# Nanobody design against the HicA toxin

The target is HicA from Bacillales, the toxin of a toxin-antitoxin pair. The starting nanobody sits against one of its helices, a neighboring strand and the C-terminal tail. Structures and outcomes here are all model predictions, and experiments could show something different.

Target sequence: MSDYQQYLNERDKLDFLVQKGYRINAVHEHLDGASVEFFHPSSKKRETLQIGTANARKYFSSLLIKQNLGIK

Starting nanobody: QVQLVESGGGPVEAGGSLRLSCAASGRSLRYYVLAWFRQAPGKEREFLSVLVELDGGTSIADSVKGRFTMSRDPAKITVYLQMNGLKPEDTAVYYCAAVDLLKRVERPNPEDWADWGQGTQVTVSS

Predicted starting complex, target first:
């Protein structure tokens, strides 16, 4: 699997959880990438994604900023 | 949890410049947001600027846009506030603040920021 295909798969998984109403709840950095924990505030369910590509790390970082940094 | 130390304040003539530094103690925290606030005598703390460590992005309050710039040292957890064209109205104690991006943060609200430095005094004479 190419790095680009791995990125697309990781991005699609991130998008799916966001579209289902999950929010990023914790991030754990590793040498091989990051474990991103998602939490659904209504169902209280948790899901964890393993993110290994640099582009997917940039992508979930933008999601986290949008999620938590308000302008108000 | 994060210790912040501001430096670089002092007296300065109107029209002059200062660069404030904020050094964070501890390991580099990729998910931290850092801000500058100031508090003039008898006033509430005023939001000035924010830097998001995750992407290096910055934002400056309209009241000081064009005169103040926030930046960071890419080699360490240190952020700066470059202040140009200083006016007597800029006289205040300047504070660095930090919070983990995993919490919701409203930029102008001081209560949303978890860690604060002790502040550095800037005094602008006419």
């Amino acid at each position: 699997m190419s790095d680009y295909q791995q990125y697309l798969n990781e991005r699609d998984k991130l998008d799916f959880l966001v579209q289902k109403g999950y929010r990023i709840n914790a991030v754990h950095e590793h040498l091989d990438g990051a474990s991103v924990e998602f939490f659904h505030p209504s169902s209280k369910k948790r899901e964890t994604l393993q993110i290994g590509t640099a582009n997917a790390r940039k992508y979930f970082s933008s999601l986290l900023i949008k999620q938590n940094l308000g302008i108000k | 949890q994060v210790q912040l130390v501001e430096s670089g304040g002092g007296p300065v003539e109107a029209g002059g410049s200062l660069r404030l530094s904020c050094a964070a103690s501890g390991r580099s925290l990729r998910y931290y947001v850092l801000a500058w606030f100031r508090q003039a005598p008898g006033k509430e703390r005023e939001f000035l600027s924010v830097l998001v460590e995750l992407d290096g992005g910055t934002s400056i309050a309209d009241s000081v846009k064009g005169r103040f710039t926030m930046s960071r040292d890419p080699a360490k957890i240190t952020v700066y506030l470059q202040m140009n064209g200083l006016k007597p109205e800029d006289t205040a104690v300047y504070y660095c603040a930090a919070v983990d991006l995993l919490k919701r943060v409203e930029r102008p609200n001081p209560e949303d920021w978890a860690d604060w430095g002790q502040g550095t005094q800037v005094t602008v004479s006419s």

Numbering is sequential along each chain, with no antibody scheme. Every swap is in the binder, and each trial is made from the current lead, initially the starting nanobody.

## The helix face and neighboring strand

Trial 1 combines Y to S at position 31, V to N at 33 and D to Y at 55, producing far looser predicted binding than the current lead. In CDR1, Y31 covers target V27 and L64 and hydrogen-bonds to E29, while V33 grazes target L69. D55, in CDR2, rests against target I65. The variant has no reliable pose. Serine cannot fill the ring's space, a plausible cost, but three swaps share the result.

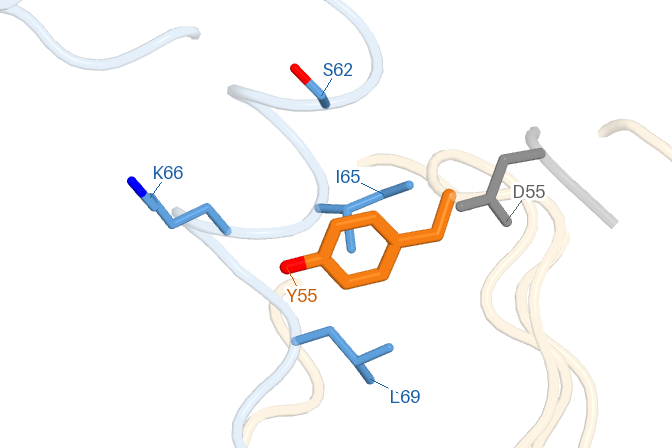
D to Y at position 55, overlaid on the earlier pose near S62, I65, K66 and L69, with the old side chain gray, the new one orange and target residues blue. These views use one predicted model apiece and draw its polar contacts as dashes; the discussion ignores those that don't recur across predictions.

Trial 2 models R to E at position 104, which appears to impair predicted binding. R104, in CDR3, lies against target N68 at the helix's end, and with glutamate the binder cannot be placed confidently. A shorter, negative side chain may suit this lysine-bearing end of the target less well, though no salt bridge is lost.

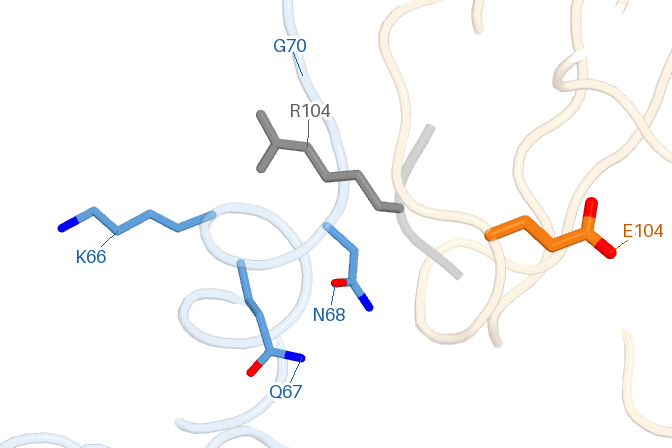
R to E at position 104, overlaid on the earlier pose near target K66, Q67, N68 and G70.

In trial 3, predicted binding after Y to L at position 31 and V to W at 105 is far worse than the current lead's. No dependable pose emerges. Leucine cannot keep Y31's hydrogen bond to target E29. V105 pairs its backbone with target N68 and G70 and touches L69, an arrangement tryptophan might crowd. Either swap could be responsible.

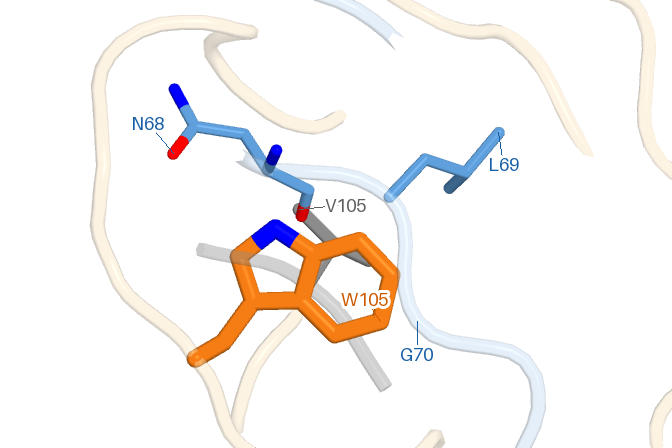
V to W at position 105, overlaid on the earlier pose beside target N68, L69 and G70.

After R to K at position 30 and D to L at 55, the trial 4 binder is expected to bind more loosely. Lysine preserves the positive charge that R30 holds near target R57, so any repulsion probably remains. Leucine seems a natural partner for target I65, but the pose is too uncertain to show whether they meet.

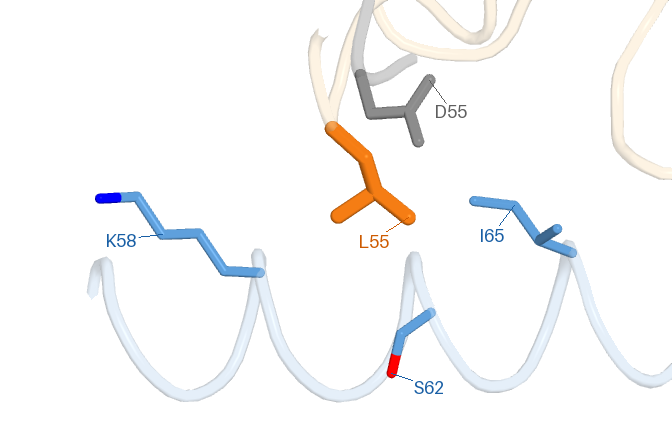
D to L at position 55, with target K58, S62 and I65.

## CDR3 at the helix end and tail

The trial 5 variant, with L to M at position 101 and R to Y at 107, is predicted to bind about as tightly as the current lead. M101 keeps leucine's contacts with target L64, I65 and N68 and also reaches S61. R107 touches target L69, whereas Y107 extends to I71 and pairs its backbone with G70. The broader contact brings no net gain, and neither swap is kept.

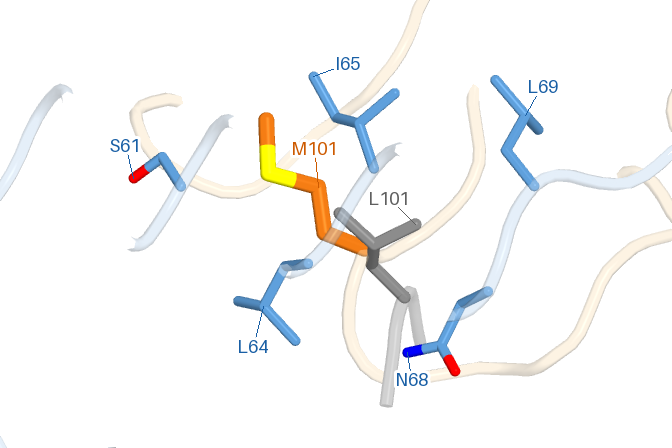
L to M at position 101, among target S61, L64, I65, N68 and L69.

In trial 6, R to L at position 107 makes the binder bind better in the model. Leucine retains the contact with target L69, adds I71 and forms a backbone hydrogen bond with G70. In this pose, a compact nonpolar side chain plausibly suits those two hydrophobic residues better than a charged one. This variant becomes the current lead.

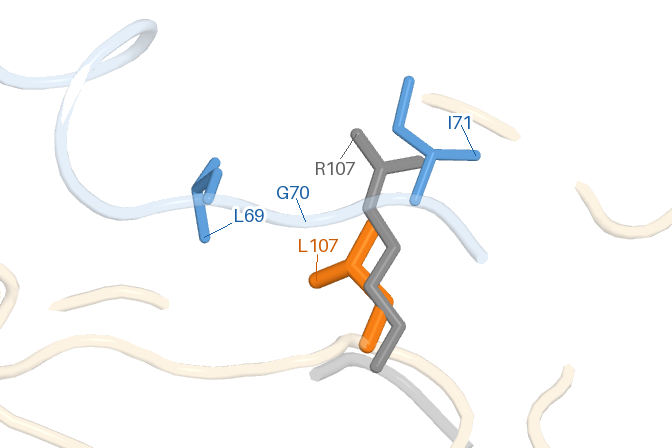
R to L at position 107, beside target L69, G70 and I71.

Trial 7 pairs K to G at position 103 with V to D at 105, giving far looser predicted binding. K103 only brushes target N68, but V105 holds the backbone pairing with N68 and G70. The variant's pose is unresolved. Glycine may loosen the loop, and aspartate would put a charge beside target L69 if the loop stayed in place.

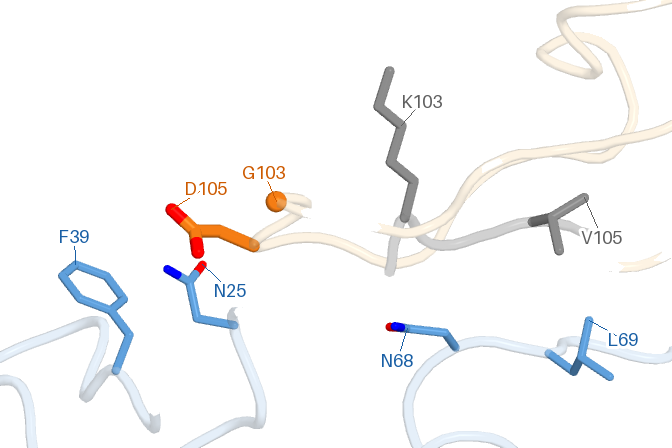
V to D at position 105 and K to G at 103, overlaid on the earlier pose near target N25, F39, N68 and L69.

Trial 8 models L to M at position 101 with E to A at 106, and predicted binding is severely impaired. In the current lead, L101 sits against target L64, I65 and L69, and E106 touches G70. The variant finds no clear pose. Methionine appears tolerated in trial 5, which casts suspicion on the alanine, but the background differs and neither swap is isolated.

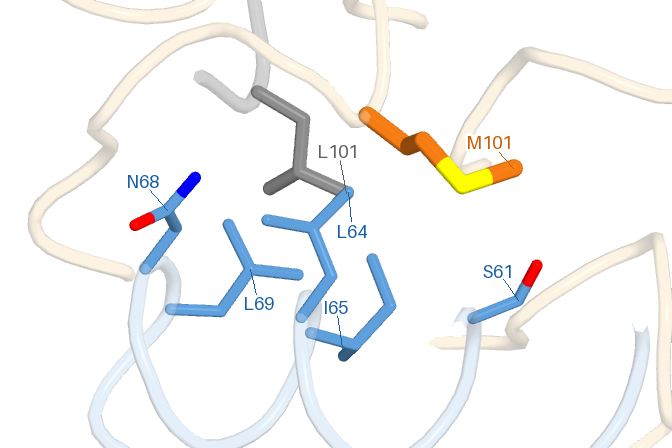
L to M at position 101, with target S61, L64, I65, N68 and L69.

## CDR2 beside the helix

In trial 9, computed binding after V to N at position 50 and D to N at 55 is better than the current lead's. V50 has no consistent target contact, while N50 just reaches target L69. N55 touches target I65 more lightly than aspartate does. Removing a charge beside that hydrophobic residue may help, but these faint contacts explain little. Both swaps carry forward.

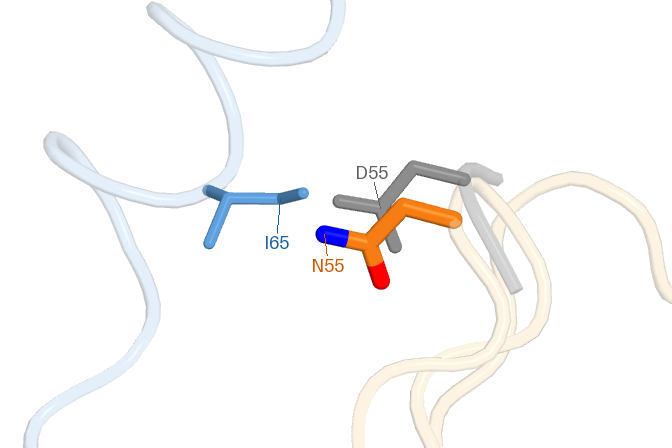
D to N at position 55, next to target I65.

## CDR3 and CDR1 between strands and tail

After K to G at position 103 and V to D at 105, now on the lead carrying both asparagines, the trial 10 binder is expected to bind more loosely. This time a pose is defined. G103 pairs its backbone with target N25, and D105 trades valine's contacts with target N68, L69 and G70 for a salt bridge with R23. Binder V33 loses target L69 and binder L101 loses I65, so the new strand contacts apparently fail to repay what is surrendered.

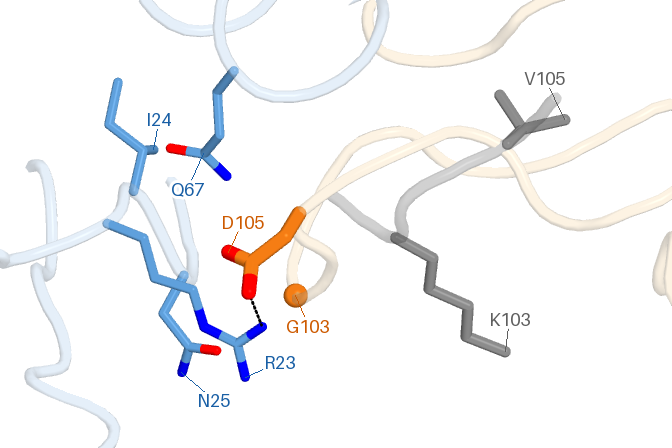
V to D at position 105 and K to G at 103, with the old binder overlaid on the new pose near target R23, I24, N25 and Q67.

The trial 11 variant, with R to Y at position 30 and L to Y at 107, is predicted to bind far less tightly than the current lead. R30, though still near target R57, forms a salt bridge with E29 that tyrosine cannot make. L107 fits against target L69 and I71, where a ring may sit differently. With no trustworthy pose, the two effects cannot be separated.

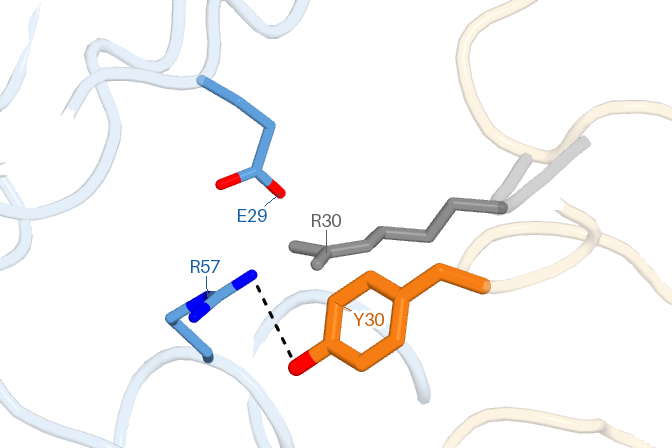
R to Y at position 30, near target E29 and R57.

In trial 12, K to G at position 103 alone makes modeled binding far worse. Lysine's light touch on target N68 disappears, and glycine gains no stable contact. So small a loss hardly explains the drop, and added loop flexibility may matter more. Comparison with trial 10 suggests that G103 needs D105 to settle against target N25.

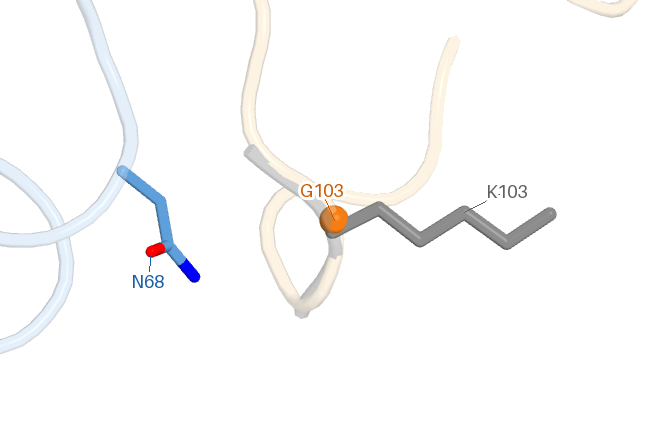
K to G at position 103, beside target N68.

Trial 13 combines K to G at position 103, V to D at 105 and L to R at 107, producing tighter predicted binding than the current lead. The pose shifts. G103 hydrogen-bonds through its backbone to target N25, and D105 leaves the helix end to salt-bridge with target R23 and rest against F39. R107 gives up leucine's hold on the tail, where binder F47 now meets target K72 and binder N50 bonds to the backbone of I71.

Only position 107 separates this variant from trial 10, so arginine makes the difference in this background, despite having no lasting target contact. Leucine may favor the old arrangement, and removing it may let the loop settle on the strands. All three swaps enter the current lead.

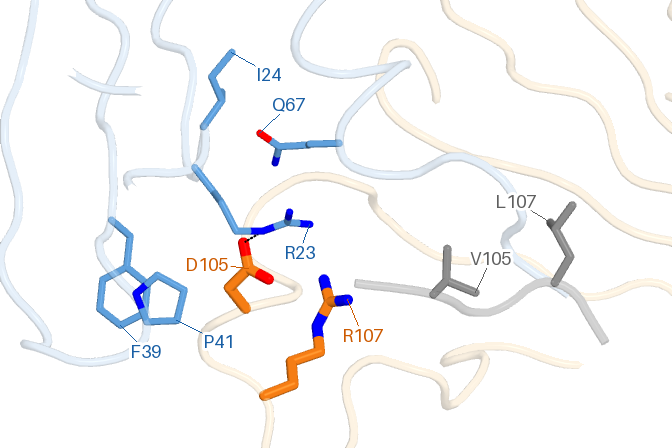
V to D at position 105 and L to R at 107, with the old binder overlaid on the new pose near target R23, I24, F39, P41 and Q67.

## The loops and their supporting residues

Trial 14 models E to S at position 111 with D to G at 112, which appears to weaken predicted binding. Neither CDR3 position engages the target before or after, so contacts offer no explanation. The acidic pair may help shape the loop.

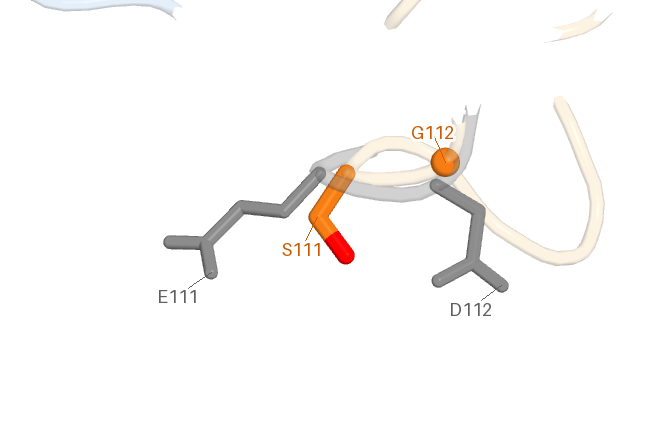
E to S at position 111 and D to G at 112, with no target residue close enough to draw.

In trial 15, predicted binding after E to M at position 53 and G to K at 103 is far worse than the current lead's, and the pose becomes uncertain. E53, in CDR2, has no regular target contact, whereas G103 bonds to target N25. Lysine, acceptable in the earlier pose, may obstruct this close backbone approach, although methionine could also contribute.

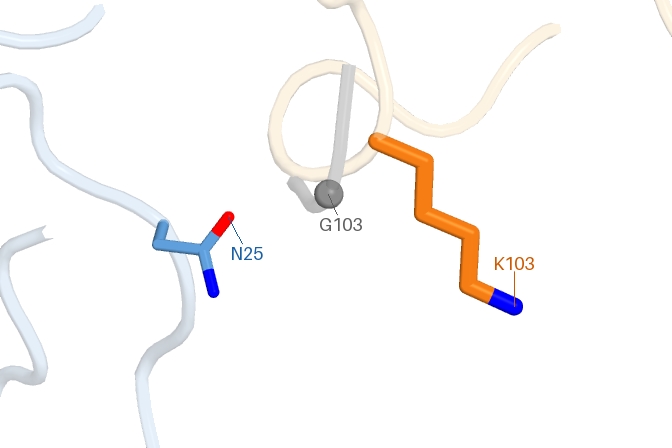
G to K at position 103, beside target N25.

After R to T at position 30 and L to P at 102, the trial 16 binder is expected to bind far more loosely. No convincing pose remains. Threonine cannot keep R30's salt bridge with target E29. L102 spans target N25, A26, V27 and L64, and proline would shrink that cover while constraining the backbone next to G103. Both are plausible costs.

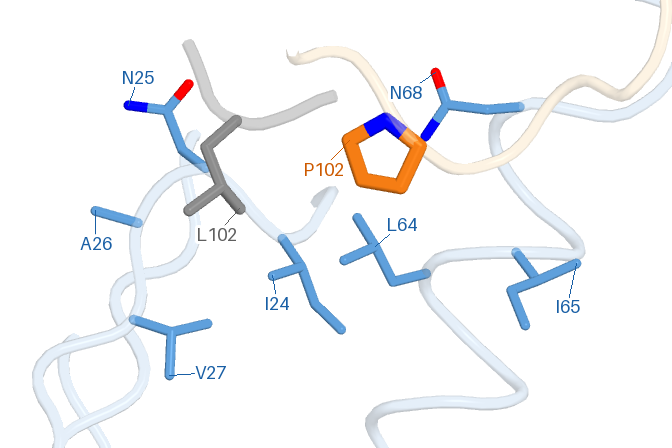
L to P at position 102, overlaid on the earlier pose near target N25, A26, V27 and L64.

The trial 17 variant, with S to T at position 28 and A to D at 114, is predicted to bind far less tightly than the current lead. Neither position holds the target before or after. Elsewhere, binder V99 and P110 gain tail contacts, but binder N50 and R104 lose their hydrogen bonds to target I71 and N68, and N55 leaves I65. This suggests an indirect disturbance of the loops.

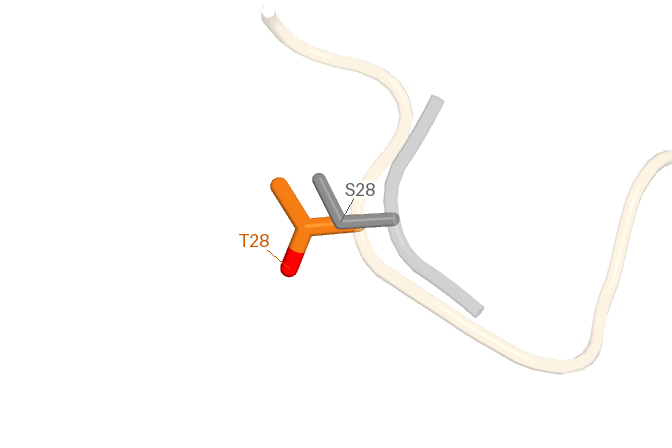
S to T at position 28, with no target residue close enough to draw.

## The whole interface

The best design comes from trial 13. It differs from the start by N50, N55, G103 and D105, with position 107 back to arginine. Its predicted binding is far better than the start's, and confidence in its modeled interface is moderate.

Final nanobody: QVQLVESGGGPVEAGGSLRLSCAASGRSLRYYVLAWFRQAPGKEREFLSNLVELNGGTSIADSVKGRFTMSRDPAKITVYLQMNGLKPEDTAVYYCAAVDLLGRDERPNPEDWADWGQGTQVTVSS

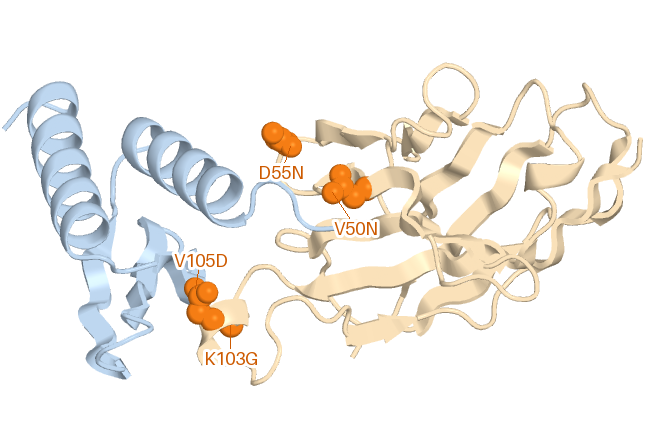
The final complex, with the target pale blue, the binder pale orange and side chains that differ from the start as orange spheres.

The predictions favor nonpolar cover over the target's V27, L64 and I65, supplied by binder Y31, V52, L54, L101 and L102. Polar partners surround this patch. Binder R30 and Y31 engage target E29, and R104 hydrogen-bonds to target N68. The target's I71 and K72 are held by aromatic F47 and W113 and by the amide of N50.

Along the strands, the predictions favor glycine at binder position 103 against target N25, with acidic side chains at 105 and 106 facing target R23 and R46. The G103 and D105 pair pays off only with R107, while L107 is favored in the earlier pose.

The models argue against introducing G103 alone or reversing the charge at 104. Variants that replace R30 or Y31, put proline at 102 or place bulky side chains at 55 also fare poorly, though always alongside other swaps. Loop positions outside the interface deserve caution too, since changing them can cost predicted binding without any direct contact.